Nanobody substitutions against a Roseivirga PqqD family protein

The target is a PqqD family protein from Roseivirga.

Target sequence: MQRIHISKTELVSRNPEIIFSIIDNEVIIMDIKTDRYIQLDTIASDIWNILSEELSIENLCKILQAKYDVSEEECFEHVNSFLIEMWENNFIKIN

Starting nanobody, numbered sequentially along the chain: QVQLVESGGGLVQPGGSLRLSCAASGFPPGIFSYRNMGWFRQAPGQGLEAVAAIYGLFDRTYYADSVKGRFTISRDNSKNTLYLQMNSLRAEDTAVYYCAAAGDSFMIARPWYAYWGQGTLVTVSS

Here is the predicted structure of the unmutated complex.
Amino acid sequence: MQRIHISKTELVSRNPEIIFSIIDNEVIIMDIKTDRYIQLDTIASDIWNILSEELSIENLCKILQAKYDVSEEECFEHVNSFLIEMWENNFIKIN
Amino acid sequence: QVQLVESGGGLVQPGGSLRLSCAASGFPPGIFSYRNMGWFRQAPGQGLEAVAAIYGLFDRTYYADSVKGRFTISRDNSKNTLYLQMNSLRAEDTAVYYCAAAGDSFMIARPWYAYWGQGTLVTVSS
Repeated sequence: MQRIHISKTELVSRNPEIIFSIIDNEVIIMDIKTDRYIQLDTIASDIWNILSEELSIENLCKILQAKYDVSEEECFEHVNSFLIEMWENNFIKIN
Repeated sequence: QVQLVESGGGLVQPGGSLRLSCAASGFPPGIFSYRNMGWFRQAPGQGLEAVAAIYGLFDRTYYADSVKGRFTISRDNSKNTLYLQMNSLRAEDTAVYYCAAAGDSFMIARPWYAYWGQGTLVTVSS
């Protein structure tokens, strides 16, 4: 199954099986499937931390816009692409 | 297959300017604009040095201290091209410059760059 878009109302959350730690306020994911460490930057780490709770991409963008100077359209576009790649790597779930 | 091709290098006098380009091909449609990318350089007999990076999430940029205020990273998503504008060049900027791209959009703070160009030589000499 191939996914290229997450609708504004679809719910996203972390995959609870993913092992991660926090070093210097940035998230590090242990990707067991590829035997590598994946370090998220500040913005990606914020997204990961927010996804401790299930929420829509629309609400995720509202939270991010409160902290970052980005338009609604830019936020949705960038976050959508980022989350699709996270989903492809089994780091998040989409309902 | 993702390919990165640098151009724009050459011989320039101290204080001069050059703009490097990195043409990207082989990304799935719409992916280039979200890909973490950067410029690296290697001077003769030296190790690889990160020069500048642009991150896909909200296009945040980072620069090595040695180039801040002189170099500007940017990209044109419609042309799948990354740029490095280099102003006020100094002899110590002489190096082979490489364009690099991450394998995904989320390896950012210490990115694993999966794709590399062959490099373009910049020589700053009087």

All structures and outcomes here come from computed predictions of the interface, and none from measurement.

The first candidate combines Y34N in CDR1 with G56A in CDR2 and is predicted to bind more tightly than the starting design. Binder Tyr34 hydrogen-bonds to target Glu77 and lies against His78 and Ser81, whereas the smaller Asn34 only grazes the target helix. Binder Ala56 keeps the backbone hydrogen bond that glycine makes to target His78. Alanine may steady the loop, or removing the ring may ease the fit, but the two effects cannot be separated. This candidate becomes the incumbent, the design that new substitutions are made on and compared with.

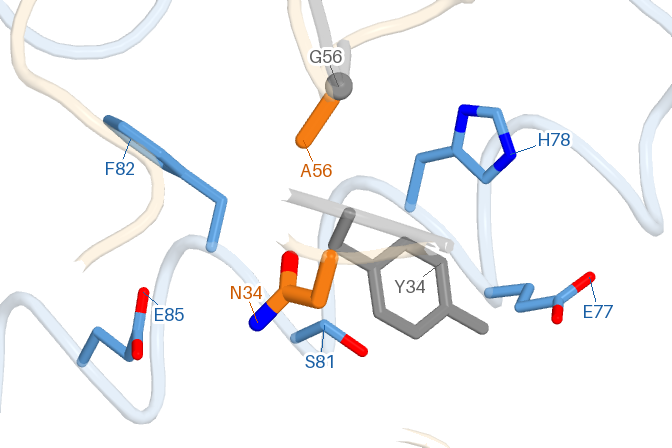
Y34N and G56A with target Glu77, His78, Ser81 and Glu85, showing old side chains in gray, new ones in orange and target residues in blue. Throughout, dashed lines are the polar contacts of just the one model drawn; only those that persist from model to model count as bonds in the text.

With N34K, R60D and M107G, predicted affinity decreases. Binder Lys34 gains a salt bridge to target Glu85, Asp60 rests on target Ile43 as arginine does, and position 107 remains in only light contact. Elsewhere, binder Ser105 loses its side-chain hydrogen bond to target Glu85, and binder Phe106 leaves target Ile38 and Met86. This disturbance of CDR3 may outweigh both the salt bridge and new hydrogen bonds to target Gln39 and Asp41. The incumbent stays.

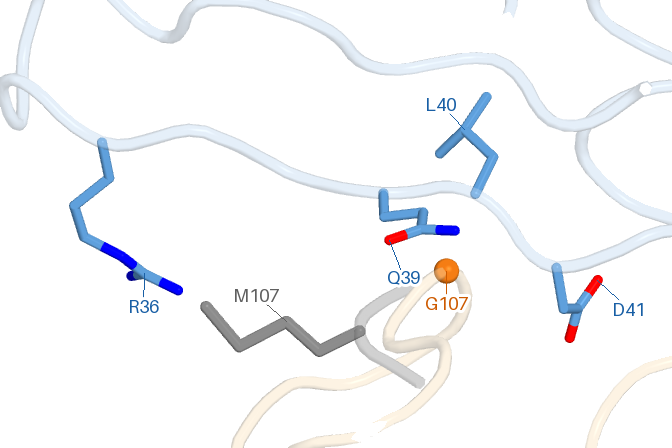
M107G with target Arg36, Gln39, Leu40 and Asp41.

F106L, in CDR3, is predicted to weaken binding. Binder Phe106 reaches from Ile38 on a target strand to Phe82, Glu85, Met86 and Asn89 on a target helix and Phe91 just beyond it. Of these, leucine keeps only Phe82. Being hydrophobic is apparently not enough here, and the pocket seems to need the reach and flat face of a ring. Phenylalanine is retained.

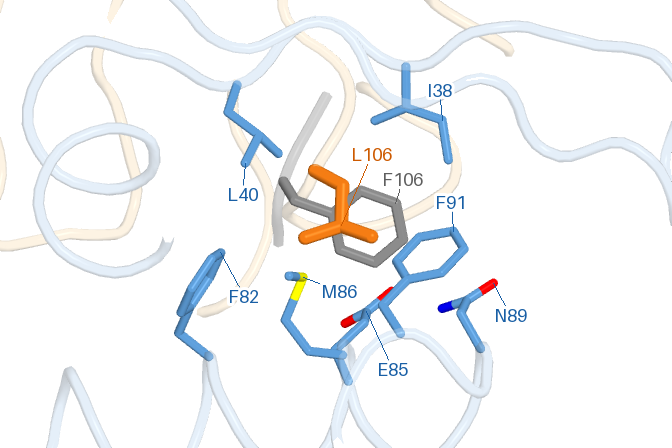
F106L among target Ile38, Phe82, Glu85, Met86, Asn89 and Phe91.

For F58S with S105W, the predicted effect is strongly negative. In the incumbent, binder Phe58 sits in a largely hydrophobic pocket of target Ile43, Leu64, Tyr68, Val70, Cys75, His78 and Val79, while binder Ser105 hydrogen-bonds to target Glu85 through both backbone and side chain. The candidate cannot be placed reliably on the target, so its contacts are unknown. Serine probably leaves the pocket unfilled, and tryptophan may crowd the glutamate. Neither is kept.

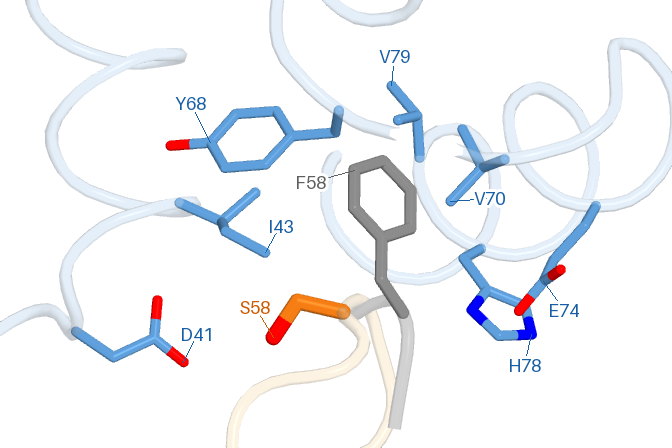
F58S laid onto the incumbent's pose, with target Ile43, Tyr68, Val70, His78 and Val79.

The pair L57M and Y62H is expected to hurt. Binder Leu57 nestles between target helices, against Ile43, Ala44 and Ile47 on one and His78, Val79 and Phe82 on the other. Methionine loses Ala44, Ile47 and Val79, suggesting that branched leucine fits this groove better. Binder His62 also gives up tyrosine's faint contact with target Thr42, so the cost may be shared. The incumbent is unchanged.

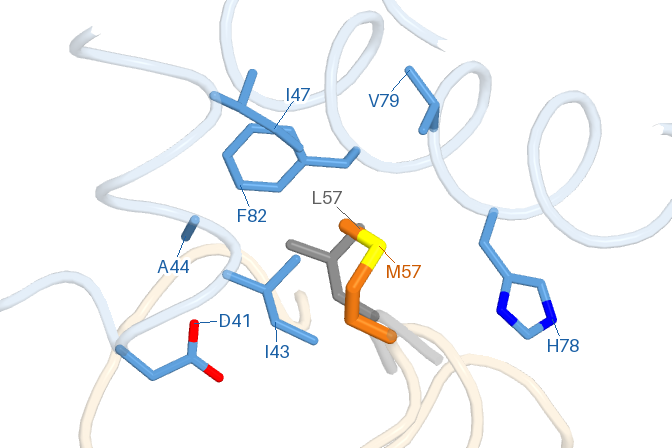
L57M with target Ile43, Ala44, Ile47, His78, Val79 and Phe82.

A candidate carrying N34I and I108Y is predicted to bind more weakly. Binder Ile34 loses even the light contact made by asparagine. Binder Ile108 lies on target Gln39 and Asp41, whereas Tyr108 leans on target Phe82 and Glu85 and bonds to Asp41 backbone to backbone. Binder Arg110 gains a salt bridge to target Glu26, but the binder's Ser105 hydroxyl lets go of Glu85. The larger ring may rearrange CDR3 at a net cost, and both substitutions are dropped.

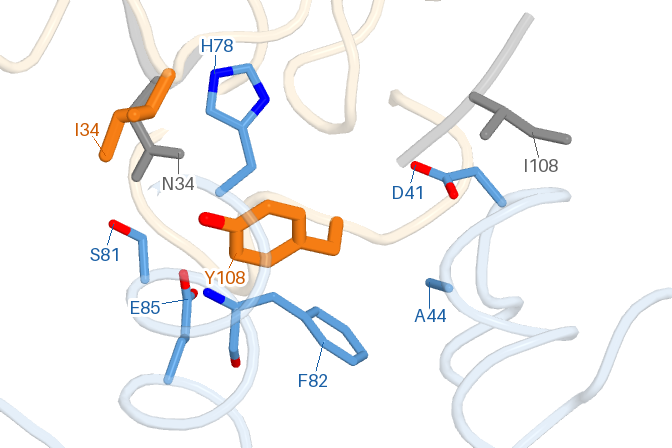
I108Y and N34I, with the old binder laid onto the new pose, near target Asp41, Ser81, Phe82 and Glu85.

With P111E, predicted affinity increases. Neither proline nor glutamate at this CDR3 position makes a lasting contact with the target, so the contacts do not explain the gain. One possibility is that removing proline's backbone constraint lets the loop settle more comfortably. Glu111 joins the incumbent.

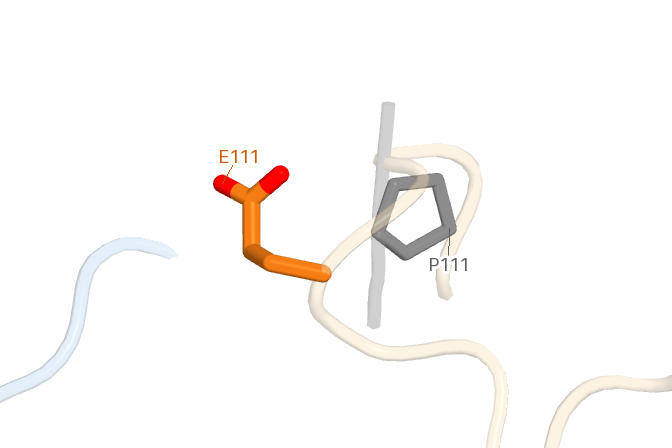
P111E, with no target residue near enough to be drawn.

F58G is predicted to weaken binding greatly. Glycine removes the whole side chain from the pocket around target Ile43, Tyr68, Val70 and Val79, and no dependable model of the complex results. Because this substitution comes alone, it shows how much the predicted interface relies on binder Phe58, which stays. The likely cause is lost hydrophobic burial, perhaps compounded by a looser CDR2.

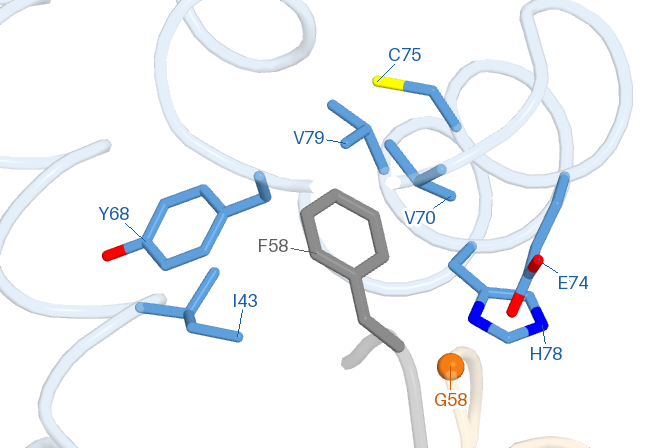
F58G laid onto the incumbent's pose, with target Ile43, Tyr68, Val70, Cys75 and Val79.

Together, N34Y, F58I and S105D are expected to hurt severely. The model finds no convincing binding arrangement, so any explanation rests on the incumbent's contacts. Isoleucine is hydrophobic but may be too short for the pocket that binder Phe58 fills. Aspartate at binder position 105 would put a negative charge beside target Glu85, where serine donates a hydrogen bond, and tyrosine restores bulk at the lightly engaged position 34. None is carried forward.

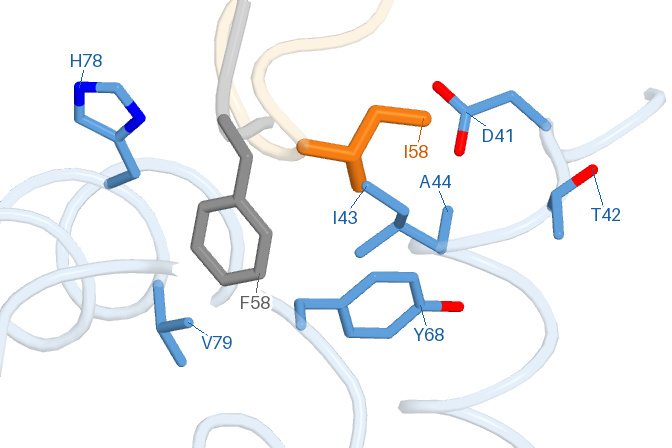
F58I laid onto the incumbent's pose, with target Ile43, Tyr68, His78 and Val79.

A56T has a negative predicted effect. Alanine and threonine make the same backbone hydrogen bond to target His78, so the local contacts offer no explanation. Farther away, binder Phe106 loses touch with target Asn89, which could mean that the branched side chain shifts how the nanobody sits. The incumbent keeps Ala56.

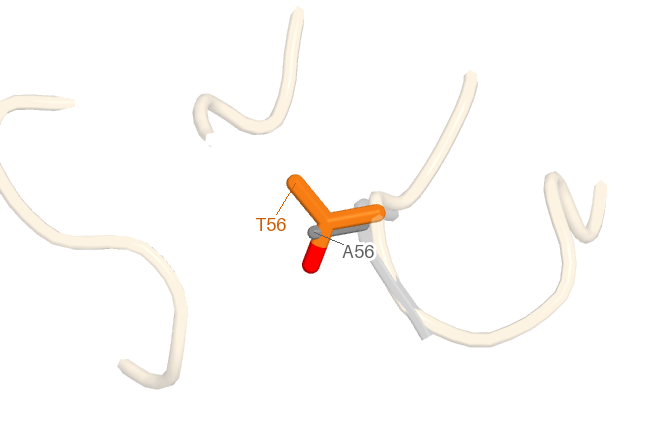
A56T, with no target residue close enough to appear.

The combination of D104N and M107G is predicted to strengthen binding. Binder residue 104 only brushes target Glu85 in either form, but the neutral amide may relieve repulsion between the acids. Gly107 gives up methionine's packing against target Ile38, while binder Trp112 moves onto that residue and binder Ile108 gains a backbone hydrogen bond with target Gln39. M107G also appears in an earlier, rejected candidate, so glycine cannot be assumed to help alone. Both substitutions enter the incumbent.

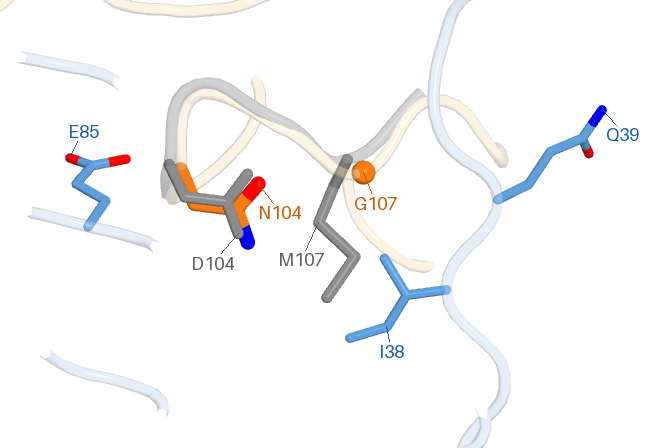
M107G and D104N with target Ile38, Gln39 and Glu85.

With D59G, F106Y and E111G, predicted affinity decreases sharply. Some of the changes look harmless or useful: binder Gly59 removes a negative charge near target Glu74, and binder Tyr106 stays in phenylalanine's pocket and hydrogen-bonds to target Asn89. However, binder Gly111 loses glutamate's glancing contact with target Tyr37, Trp112 comes off target Arg36 and Ile38, and Leu57 off target Val79. The glycines may loosen both loops, or the hydroxyl may be costly to bury. The incumbent stands.

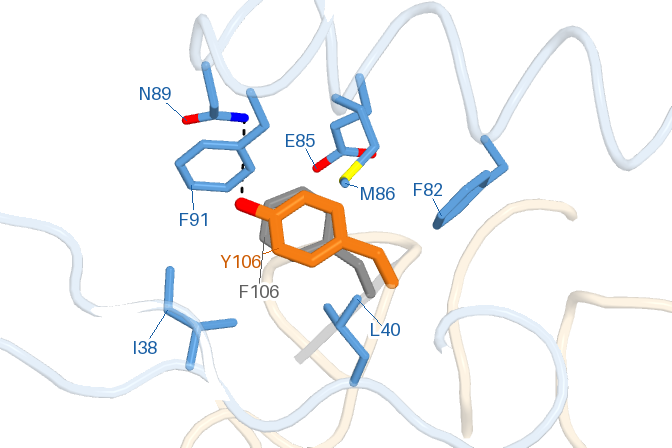
F106Y among target Ile38, Leu40, Phe82, Met86, Asn89 and Phe91.

The candidate with R35Q and F58H is predicted to bind far more weakly. It has no trustworthy bound structure to compare with the incumbent's. Neutral glutamine cannot reproduce the salt bridge from binder Arg35 to target Glu85, and histidine offers a smaller, more polar ring to the hydrophobic pocket around binder position 58. Either could account for the drop, and both are set aside.

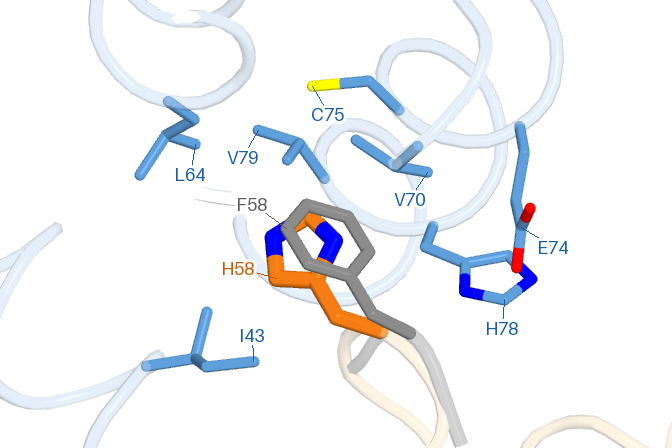
F58H laid onto the incumbent's pose, with target Ile43, Leu64, Val70, His78 and Val79.

For N34S, G107Y and W112L, the predicted effect is strongly positive. Where binder Gly107 merely skims the target strand, Tyr107 lies against target Ile38 and hydrogen-bonds to target Arg36. Binder Leu112 still rests on Arg36 but gives up tryptophan's contact with Ile38 and its hydrogen bond to the target's Tyr37 backbone. The backbone bond from binder Ile108 to target Gln39 also goes, and binder Ser34 stays at the fringe. Tyrosine plausibly covers the strand better, with leucine making room, though no candidate tests either alone. All three pass into the incumbent.

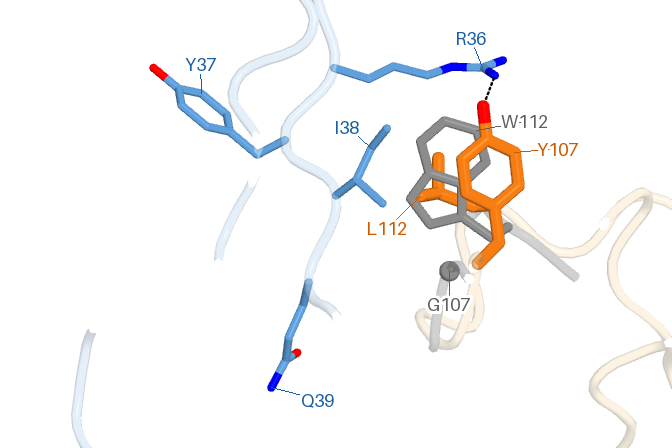
W112L and G107Y with target Arg36, Tyr37, Ile38 and Gln39.

F106R is expected to hurt greatly. The incumbent's Phe106 is surrounded by target Ile38, Glu85, Met86, Asn89 and Phe91, and with arginine the binding mode becomes uncertain. Although the nearby glutamate might seem to invite a positive charge, the pocket is largely nonpolar and probably cannot repay the cost of burying one. The substitution is rejected.

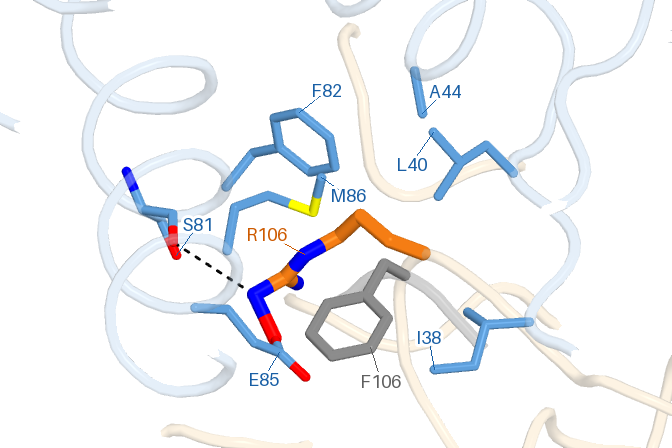
F106R with target Ile38, Leu40, Phe82, Glu85 and Met86.

R35H with N104D is predicted to weaken binding substantially. Binder His35 has no stable contact in place of arginine's salt bridge to target Glu85. Binder Asp104 forms a salt bridge to target Arg36, but Glu85 also loses its bond to the binder's Ser105 backbone and its packing with binder Phe106. The new charge pair appears to be a poor exchange for the network around that glutamate. The incumbent keeps Arg35 and Asn104.

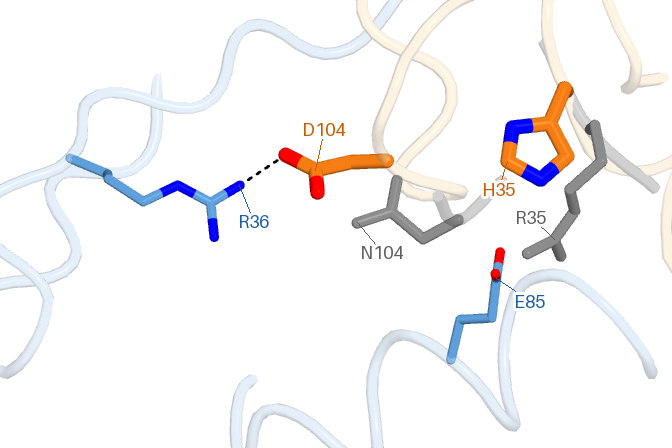
N104D and R35H with target Arg36 and Glu85.

With R35K, S105T and I108L, predicted affinity decreases by a wide margin. Binder Thr105 preserves serine's hydrogen bonds to target Glu85, and Leu108 still lies on target Gln39 and Asp41. Binder Lys35, however, fails to hold the salt bridge to Glu85, and Leu57 slips off target Val79. Arginine's longer reach and forked end may matter as well as its charge, although that substitution is not isolated. The incumbent remains.

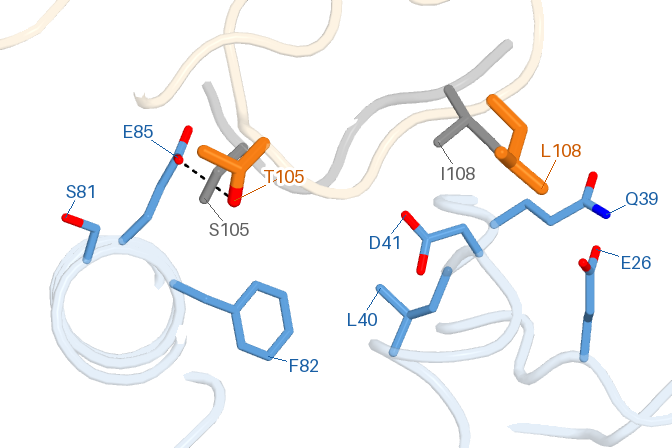
S105T and I108L with target Gln39, Leu40, Asp41 and Glu85.

The best design overall is the incumbent formed by N34S, G107Y and W112L. It differs from the start by Y34S, G56A, D104N, M107Y, P111E and W112L, has a confidently modelled interface, and is predicted to bind far more tightly.

Final nanobody: QVQLVESGGGLVQPGGSLRLSCAASGFPPGIFSSRNMGWFRQAPGQGLEAVAAIYALFDRTYYADSVKGRFTISRDNSKNTLYLQMNSLRAEDTAVYYCAAAGNSFYIARELYAYWGQGTLVTVSS

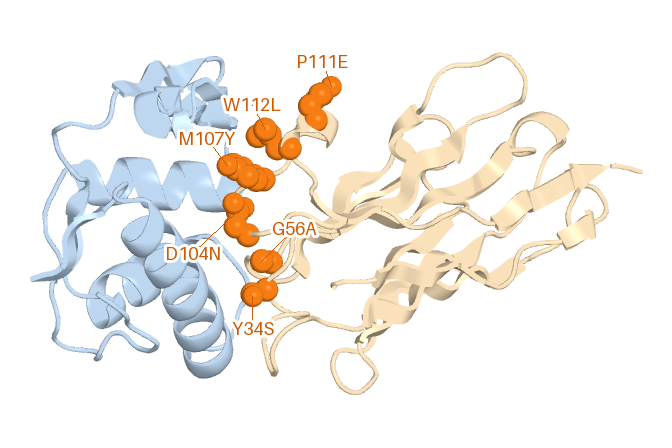
The whole final complex, with the target in pale blue, the binder in pale orange and side chains that differ from the start as orange spheres.

Against this target, the predictions favor hydrophobic anchors of a particular shape: binder Phe58 in the pocket by target Tyr68 and Val79, Leu57 between the target helices, and Phe106 between target Ile38 and Met86. The evidence is firmest for the phenylalanines, which are each replaced alone. The predictions also favor holding target Glu85 with binder Arg35 and a small hydroxyl side chain at 105, with neutral Asn104 alongside.

Around that core, the preferred binder covers target Arg36 and Ile38 with Tyr107 and Leu112, and target Gln39 and Asp41 with Ile108. It has a small polar residue at 34, alanine at 56 and glutamate at 111, though several of these preferences rest on combined substitutions. The predictions argue against shrinking the anchors or making them polar, enlarging binder position 56, replacing Arg35 even with lysine, and accepting a new salt bridge at the expense of the existing packing and the bonds to target Glu85.